The starting design is a 93-residue helical minibinder that lies against an ester cyclase from a Bacteroidota bacterium, or possibly one domain of that protein.

Target sequence: MATTDVVKLNEQVIETWNRHDTDKFLALCDESIVWTINKGPETFKGKQQVKEYFENWRNAFPDLNIRIRNTVSNADQISVEYEFTGTHKGDLRTRPDMPEINPTNKRVTAYGCYTARVKGGKLAEVNNYPDRLGLIDQLGVLESLHQSVH

Starting binder sequence: SDSSLIQKLSYSLVKENRDEIMSGDEEKIEKVVDKVDPSLLTDENVEAIIKFFDKYPLPKKDKKAYEAAKKEKGKEKAKKLIFVLLLKFIAAF

The two are predicted to dock like this:
Amino acid sequence: MATTDVVKLNEQVIETWNRHDTDKFLALCDESIVWTINKGPETFKGKQQVKEYFENWRNAFPDLNIRIRNTVSNADQISVEYEFTGTHKGDLRTRPDMPEINPTNKRVTAYGCYTARVKGGKLAEVNNYPDRLGLIDQLGVLESLHQSVH
Amino acid sequence: SDSSLIQKLSYSLVKENRDEIMSGDEEKIEKVVDKVDPSLLTDENVEAIIKFFDKYPLPKKDKKAYEAAKKEKGKEKAKKLIFVLLLKFIAAF
């Protein structure tokens, strides 16, 4: 696969997130895709699990938008720095065993990076490193822990 | 500038120790517990964390340890464990 084909695939993937197009997103994924967040244990294997991950973020942030800040690629790999923006309007669950975070109505700008491997013209592996601390801070989830220092 | 001391130090500890916090390994978790600055473990801060978990209940696997620590919340080790459970919540987000 030529380097420009990997870049085009990545742009198509980002477009599916920005358009909230689940079916198109899954069509760009390999059947055995592995999508890992911050080296685990949040890992999604196969199309059904990545579908649930995609829908969770789309539901929590109906206006989500991902902007590519920087790209480095070769014939079968890509590394991307990105900006995620959205307004927290739906329930957010980052892990199946955690409580949902009810809508805060806060607008967020979160940064991150991911690497991906391409196989047969499809996403085969994604390692995403989002700034979850920046996100949780902007959502104000921890505001009840505020303590004055005398 | 106006962030709570708990929030700032929690973010720092999570950033430095995420793998240990999320491992489920008692030895690794104990090392993080040992890094908790005792000055953060005022009764006021511990009660604030307890109220936080009333709103965002811990998953079943952590709840037993939390309830045991809460019964002994006057002891430094129990206060540290309650604080590390907060770090685990943040790290899982």

The binder's first, third and fifth helices gather around a hydrophobic stretch of the target that includes V141, L142 and L145. Binder residues F89, A92 and F93 meet the target loop running from T94 to I101, where the binder's K61 forms a salt bridge with D97. All structures here are computed, not measured, so every effect on binding is a prediction.

Trial 1 makes the changes Q7A and F52K in the starting design, and predicted affinity is far lower. Binder Q7 originally rests on target L142, and F52 covers V141, L142 and L145. The variant has no reliable pose, so its contacts cannot be read. A charged lysine is probably ill suited to that nonpolar patch, though shortening Q7 may also contribute.

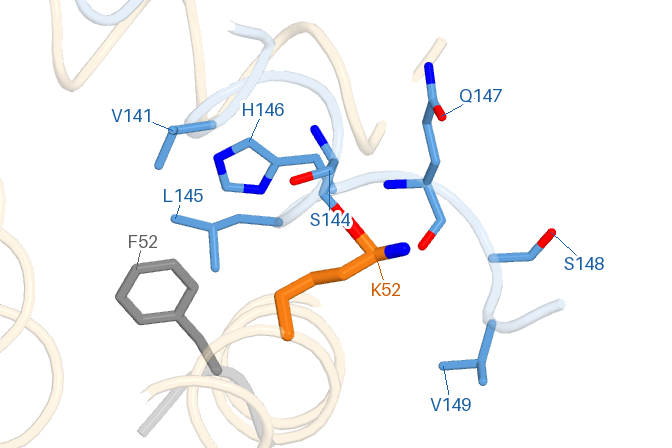
F52K near target V141 and L145, with the old side chain gray, the new one orange and target residues blue. Each close-up shows one of several predicted models, with close polar atoms joined by dashes; the text counts only contacts that most of the models share.

Trial 2 applies K61R and F89M to the starting design, for a predicted gain. Arginine keeps the salt bridge to target D97, although it comes near the like charge of R95. Methionine lies against target M98 and P99, as phenylalanine did. Binder Y56 and P57 now reach P99, while F93 trades its packing against T94 for M98. The flexible methionine may let the loop fit more closely, but neither change is tested alone. This variant becomes the running best.

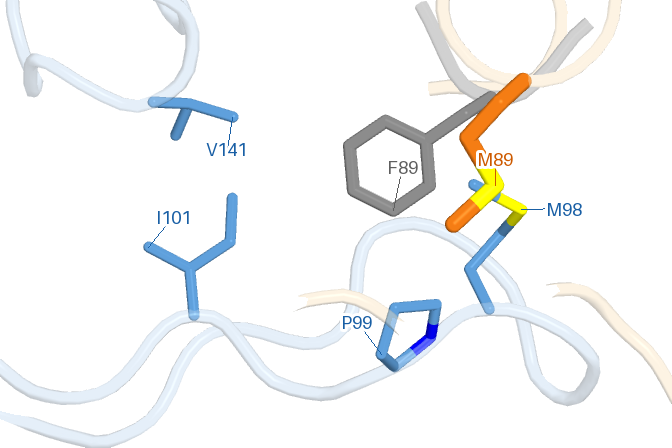
F89M beside target M98, P99, I101 and V141.

Trial 3, with P57T and R61L, brings a large predicted loss. In the running best, P57 touches target P99 and R61 pairs with D97. No dependable pose emerges for the variant. Leucine cannot form a salt bridge, and threonine lacks the ring that restrains the binder's loop, so either could be responsible.

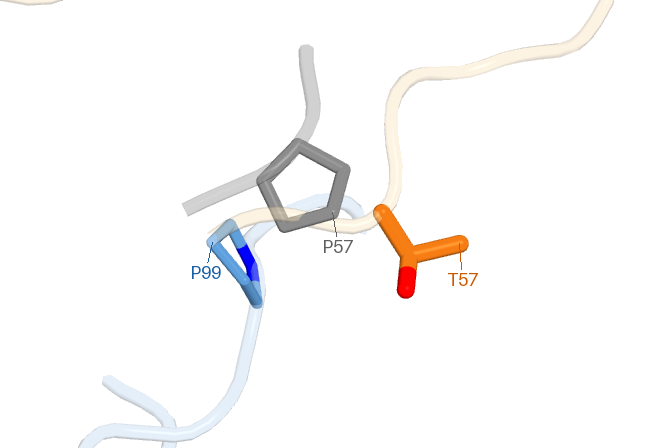
P57T near target P99, with the variant overlaid on the earlier pose.

In trial 4, I6T and F93K leave predicted affinity much lower. Binder I6 normally meets target L145. F93 nestles among M98, I101, I136 and V141, with its backbone hydrogen-bonded to R132. The variant's placement is uncertain, but both changes put polar groups against hydrophobic surfaces, a likely cost.

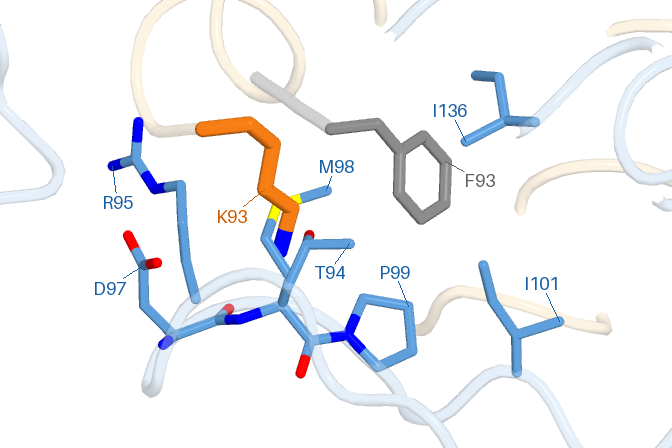
F93K among target M98, I101 and I136, with the variant overlaid on the earlier pose.

Trial 5 pairs I6L with P57G, and the predicted loss is large. These positions face target L145 and P99, respectively, and the variant finds no convincing pose. Leucine preserves hydrophobicity but branches differently, while glycine removes the proline ring and frees the backbone. Altered shape or a looser loop could explain the result.

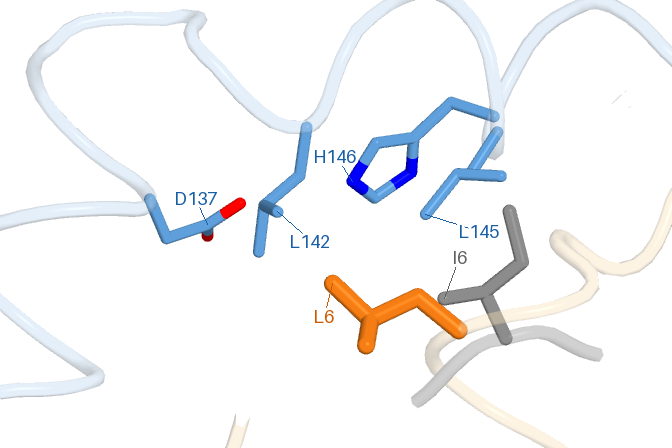
I6L near target L142, L145 and H146.

Trial 6 introduces E44Y and Y56F, and predicted affinity falls sharply. Binder E44 only grazes target S148, whereas Y56 lies against P99, I101 and V141. Phenylalanine keeps the ring and gives up just the hydroxyl, yet the variant cannot be placed with confidence. The earlier contacts do not explain so large an effect.

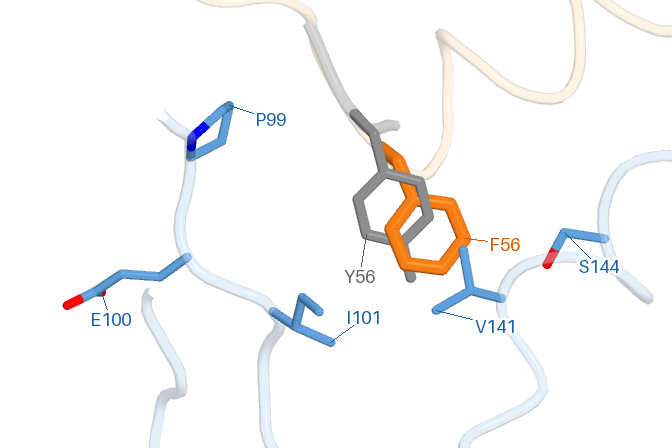
Y56F beside target P99, I101 and V141.

Trial 7 tests R61Y and A92Y, with a large predicted loss. The first removes the charge that pairs with target D97, and the second puts a bulky ring where alanine sits against M98. Crowding and a lost salt bridge are both plausible, but there is no trustworthy pose to distinguish them.

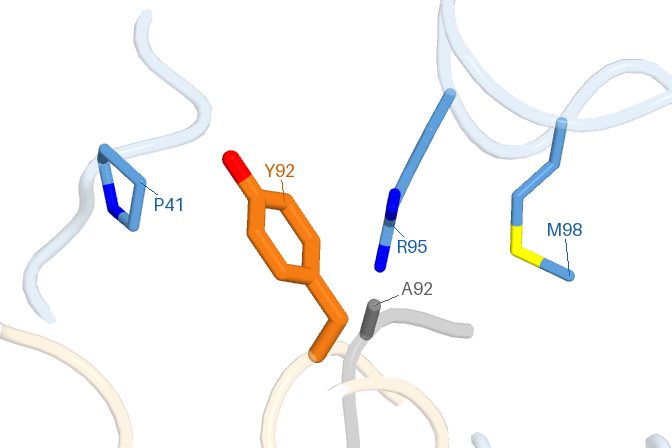
A92Y near target P41, R95 and M98.

With D2T and L86W, trial 8 gives far lower predicted affinity. Binder D2 has only a glancing contact with target H146, while L86 presses against L145. The variant's binding arrangement is unresolved. Tryptophan may be too large for the space leucine fills, although the change at position 2 cannot be excluded.

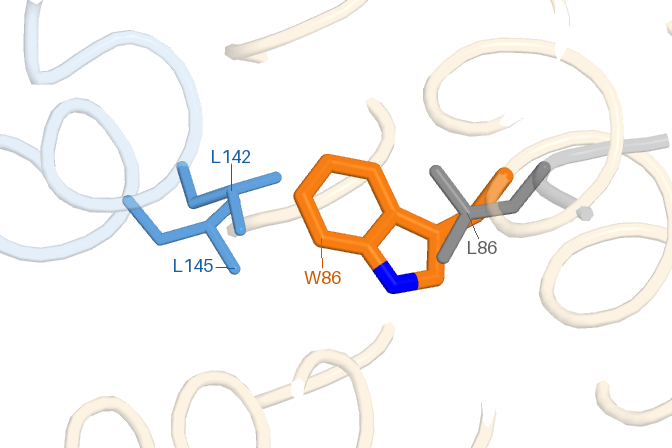
L86W beside target L142 and L145.

Trial 9 combines I6Y and M89V, and a large predicted loss follows, with no reliable pose. Tyrosine adds bulk where isoleucine meets target L145, and the short, branched valine may not reach M98 and P99 as methionine does. Threonine, leucine and tyrosine at position 6 have now all accompanied losses. That suggests a preference for isoleucine's shape, though each came with another change.

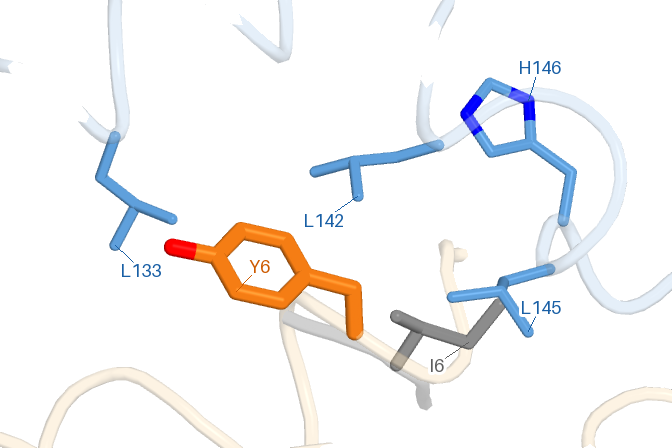
I6Y near target L133, L142, L145 and H146.

Trial 10 makes the changes Q7K and S12K, and predicted affinity is higher. In the running best, neither position holds a steady contact with the target. K7 now lies along target L142, presumably using the hydrocarbon part of its side chain, while K12 makes no lasting contact. Binder A48 also comes to touch L145. The contacts point toward K7 without isolating its effect, and both lysines pass into the new running best.

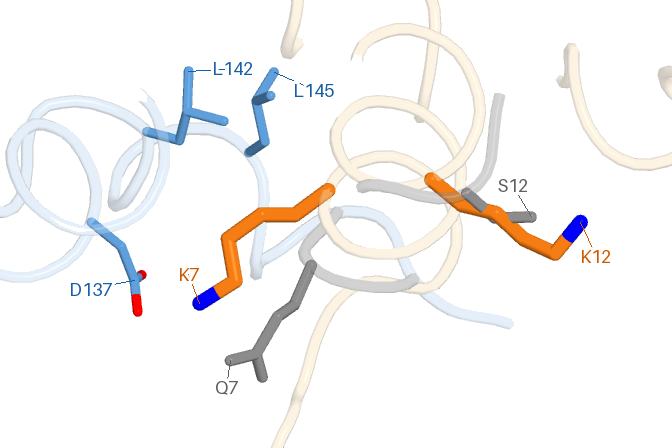
Q7K and S12K with target D137, L142 and L145, the old binder overlaid on the new pose.

Trial 11, carrying R18Q and F93M, shows a predicted loss. Binder R18 hydrogen-bonds to the target backbone at N38 and G40, but the shorter glutamine has no steady partner. M93 retains the backbone hydrogen bonds to T94 and R132 and the contacts with I101, I136 and V141, while losing M98 and P99. Methionine thus seems a partial substitute for the broad ring, and either set of missing contacts could account for the decline.

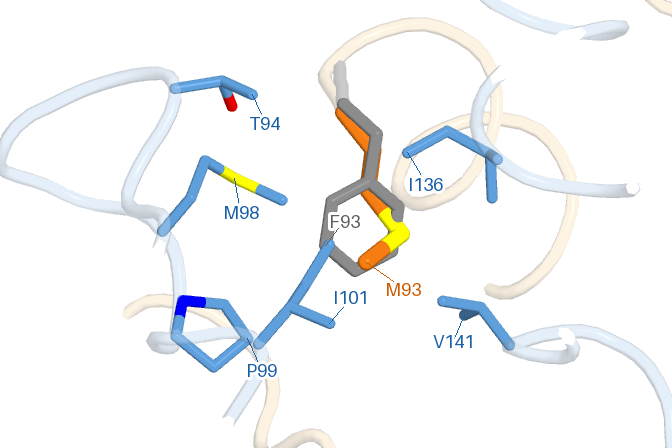
F93M among target M98, P99, I101, I136 and V141.

In trial 12, E44D and F52K produce a large predicted loss and leave the pose undetermined. Beforehand, binder E44 has no persistent target contact and F52 covers target V141 and L142. F52K has now accompanied large losses with different partner changes, strengthening the inference that this site needs a nonpolar side chain.

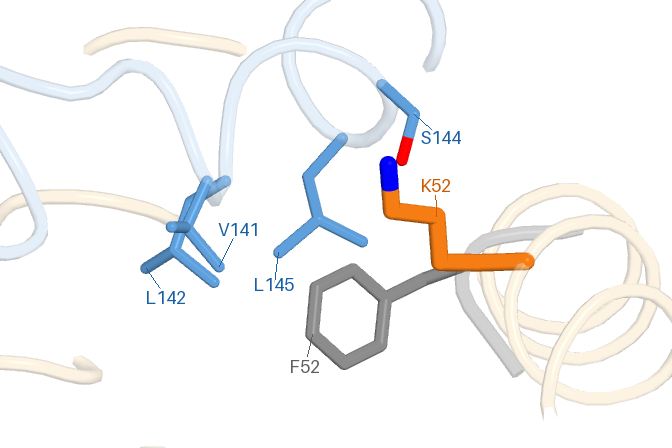
F52K near target V141, L142 and L145, with the variant overlaid on the earlier pose.

Trial 13 introduces P59Y and F93E, and predicted affinity is much lower. Binder P59 only brushes target D97 and M98, whereas F93 occupies the hydrophobic site between the loop and I136. No credible pose is found. As with lysine earlier, a charge at position 93 is probably costly to bury, though replacing the proline may also disturb the binder's loop.

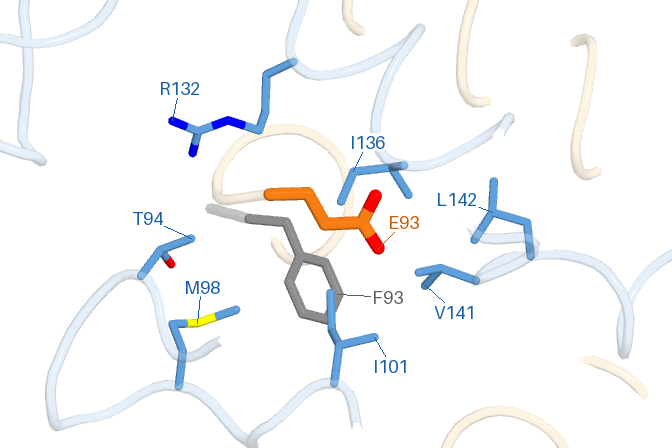
F93E among target M98, I101, I136 and V141, with the variant overlaid on the earlier pose.

Trial 14 makes I29V and A48V, yielding a predicted gain. Position 29 has no steady target contact before or after. V48 keeps alanine's contact with target L145 and extends to Q147, perhaps filling spare room. Binder K7 gains a salt bridge to D137, while Y11 loses its hydrogen bond to D137, and both Y11 and F52 lose contact with L142. The benefit may come from this wider rearrangement as well as from V48. Both changes enter the running best.

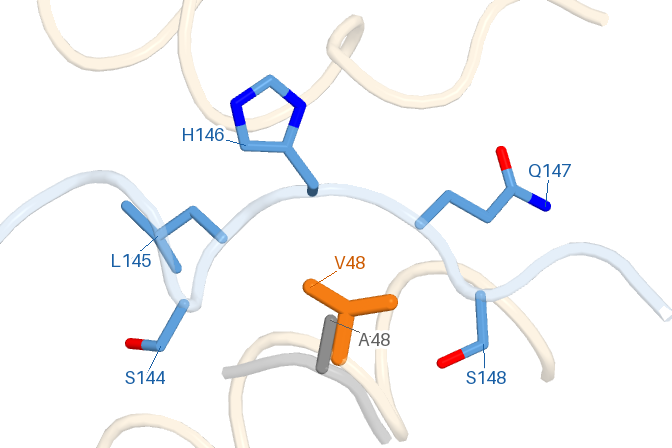
A48V beside target L145, H146 and Q147.

Trial 15 tries S4E and A92G, and predicted affinity is about the same. E4 rests against target H146 just as serine did. G92 gives up alanine's contact with M98 but forms a backbone hydrogen bond to R95. Binder S3 gains a hydrogen bond to the backbone of Q147, which V48 no longer touches. These exchanges may cancel, and the running best is unchanged.

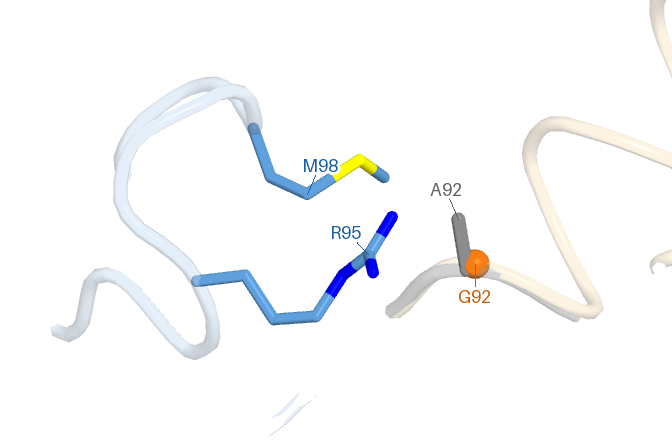
A92G near target R95 and M98.

The best design overall comes from trial 14 and carries Q7K, S12K, I29V, A48V, K61R and F89M. Its interface is modelled with confidence, and its predicted affinity is far higher than that of the starting design.

Final binder sequence: SDSSLIKKLSYKLVKENRDEIMSGDEEKVEKVVDKVDPSLLTDENVEVIIKFFDKYPLPKRDKKAYEAAKKEKGKEKAKKLIFVLLLKMIAAF

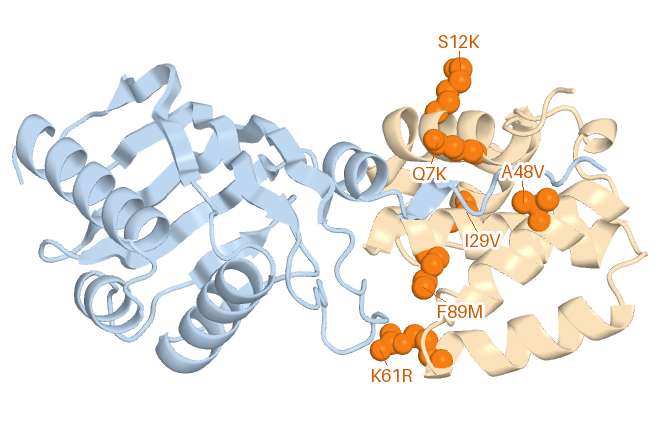
The final complex, with the target pale blue, the binder pale orange and side chains that differ from the start as orange spheres.

Against this target, the predictions favor closely fitted nonpolar side chains on two neighboring surfaces. Around target V141, L142 and L145, these are binder I6, V48, F52, L86 and I90. Along the target loop at M98 and P99, they are Y56, P57, a flexible M89, a small residue at 92 and an aromatic F93, which also reaches I101 and I136.

Long, positively charged side chains suit the edges. Binder K7 lies across target L142 and pairs with D137 and E143, beside Y11 on L133, and R18 hydrogen-bonds to the backbone of N38. Keeping a positive charge at 61 is also favored, although its salt bridge to D97 is not among the final contacts. The predictions argue against charge at 52 or 93, large rings at 6, 86 or 92, and replacing P57. Because every change came paired with another, these preferences remain inferences, best supported where related changes repeatedly fare alike.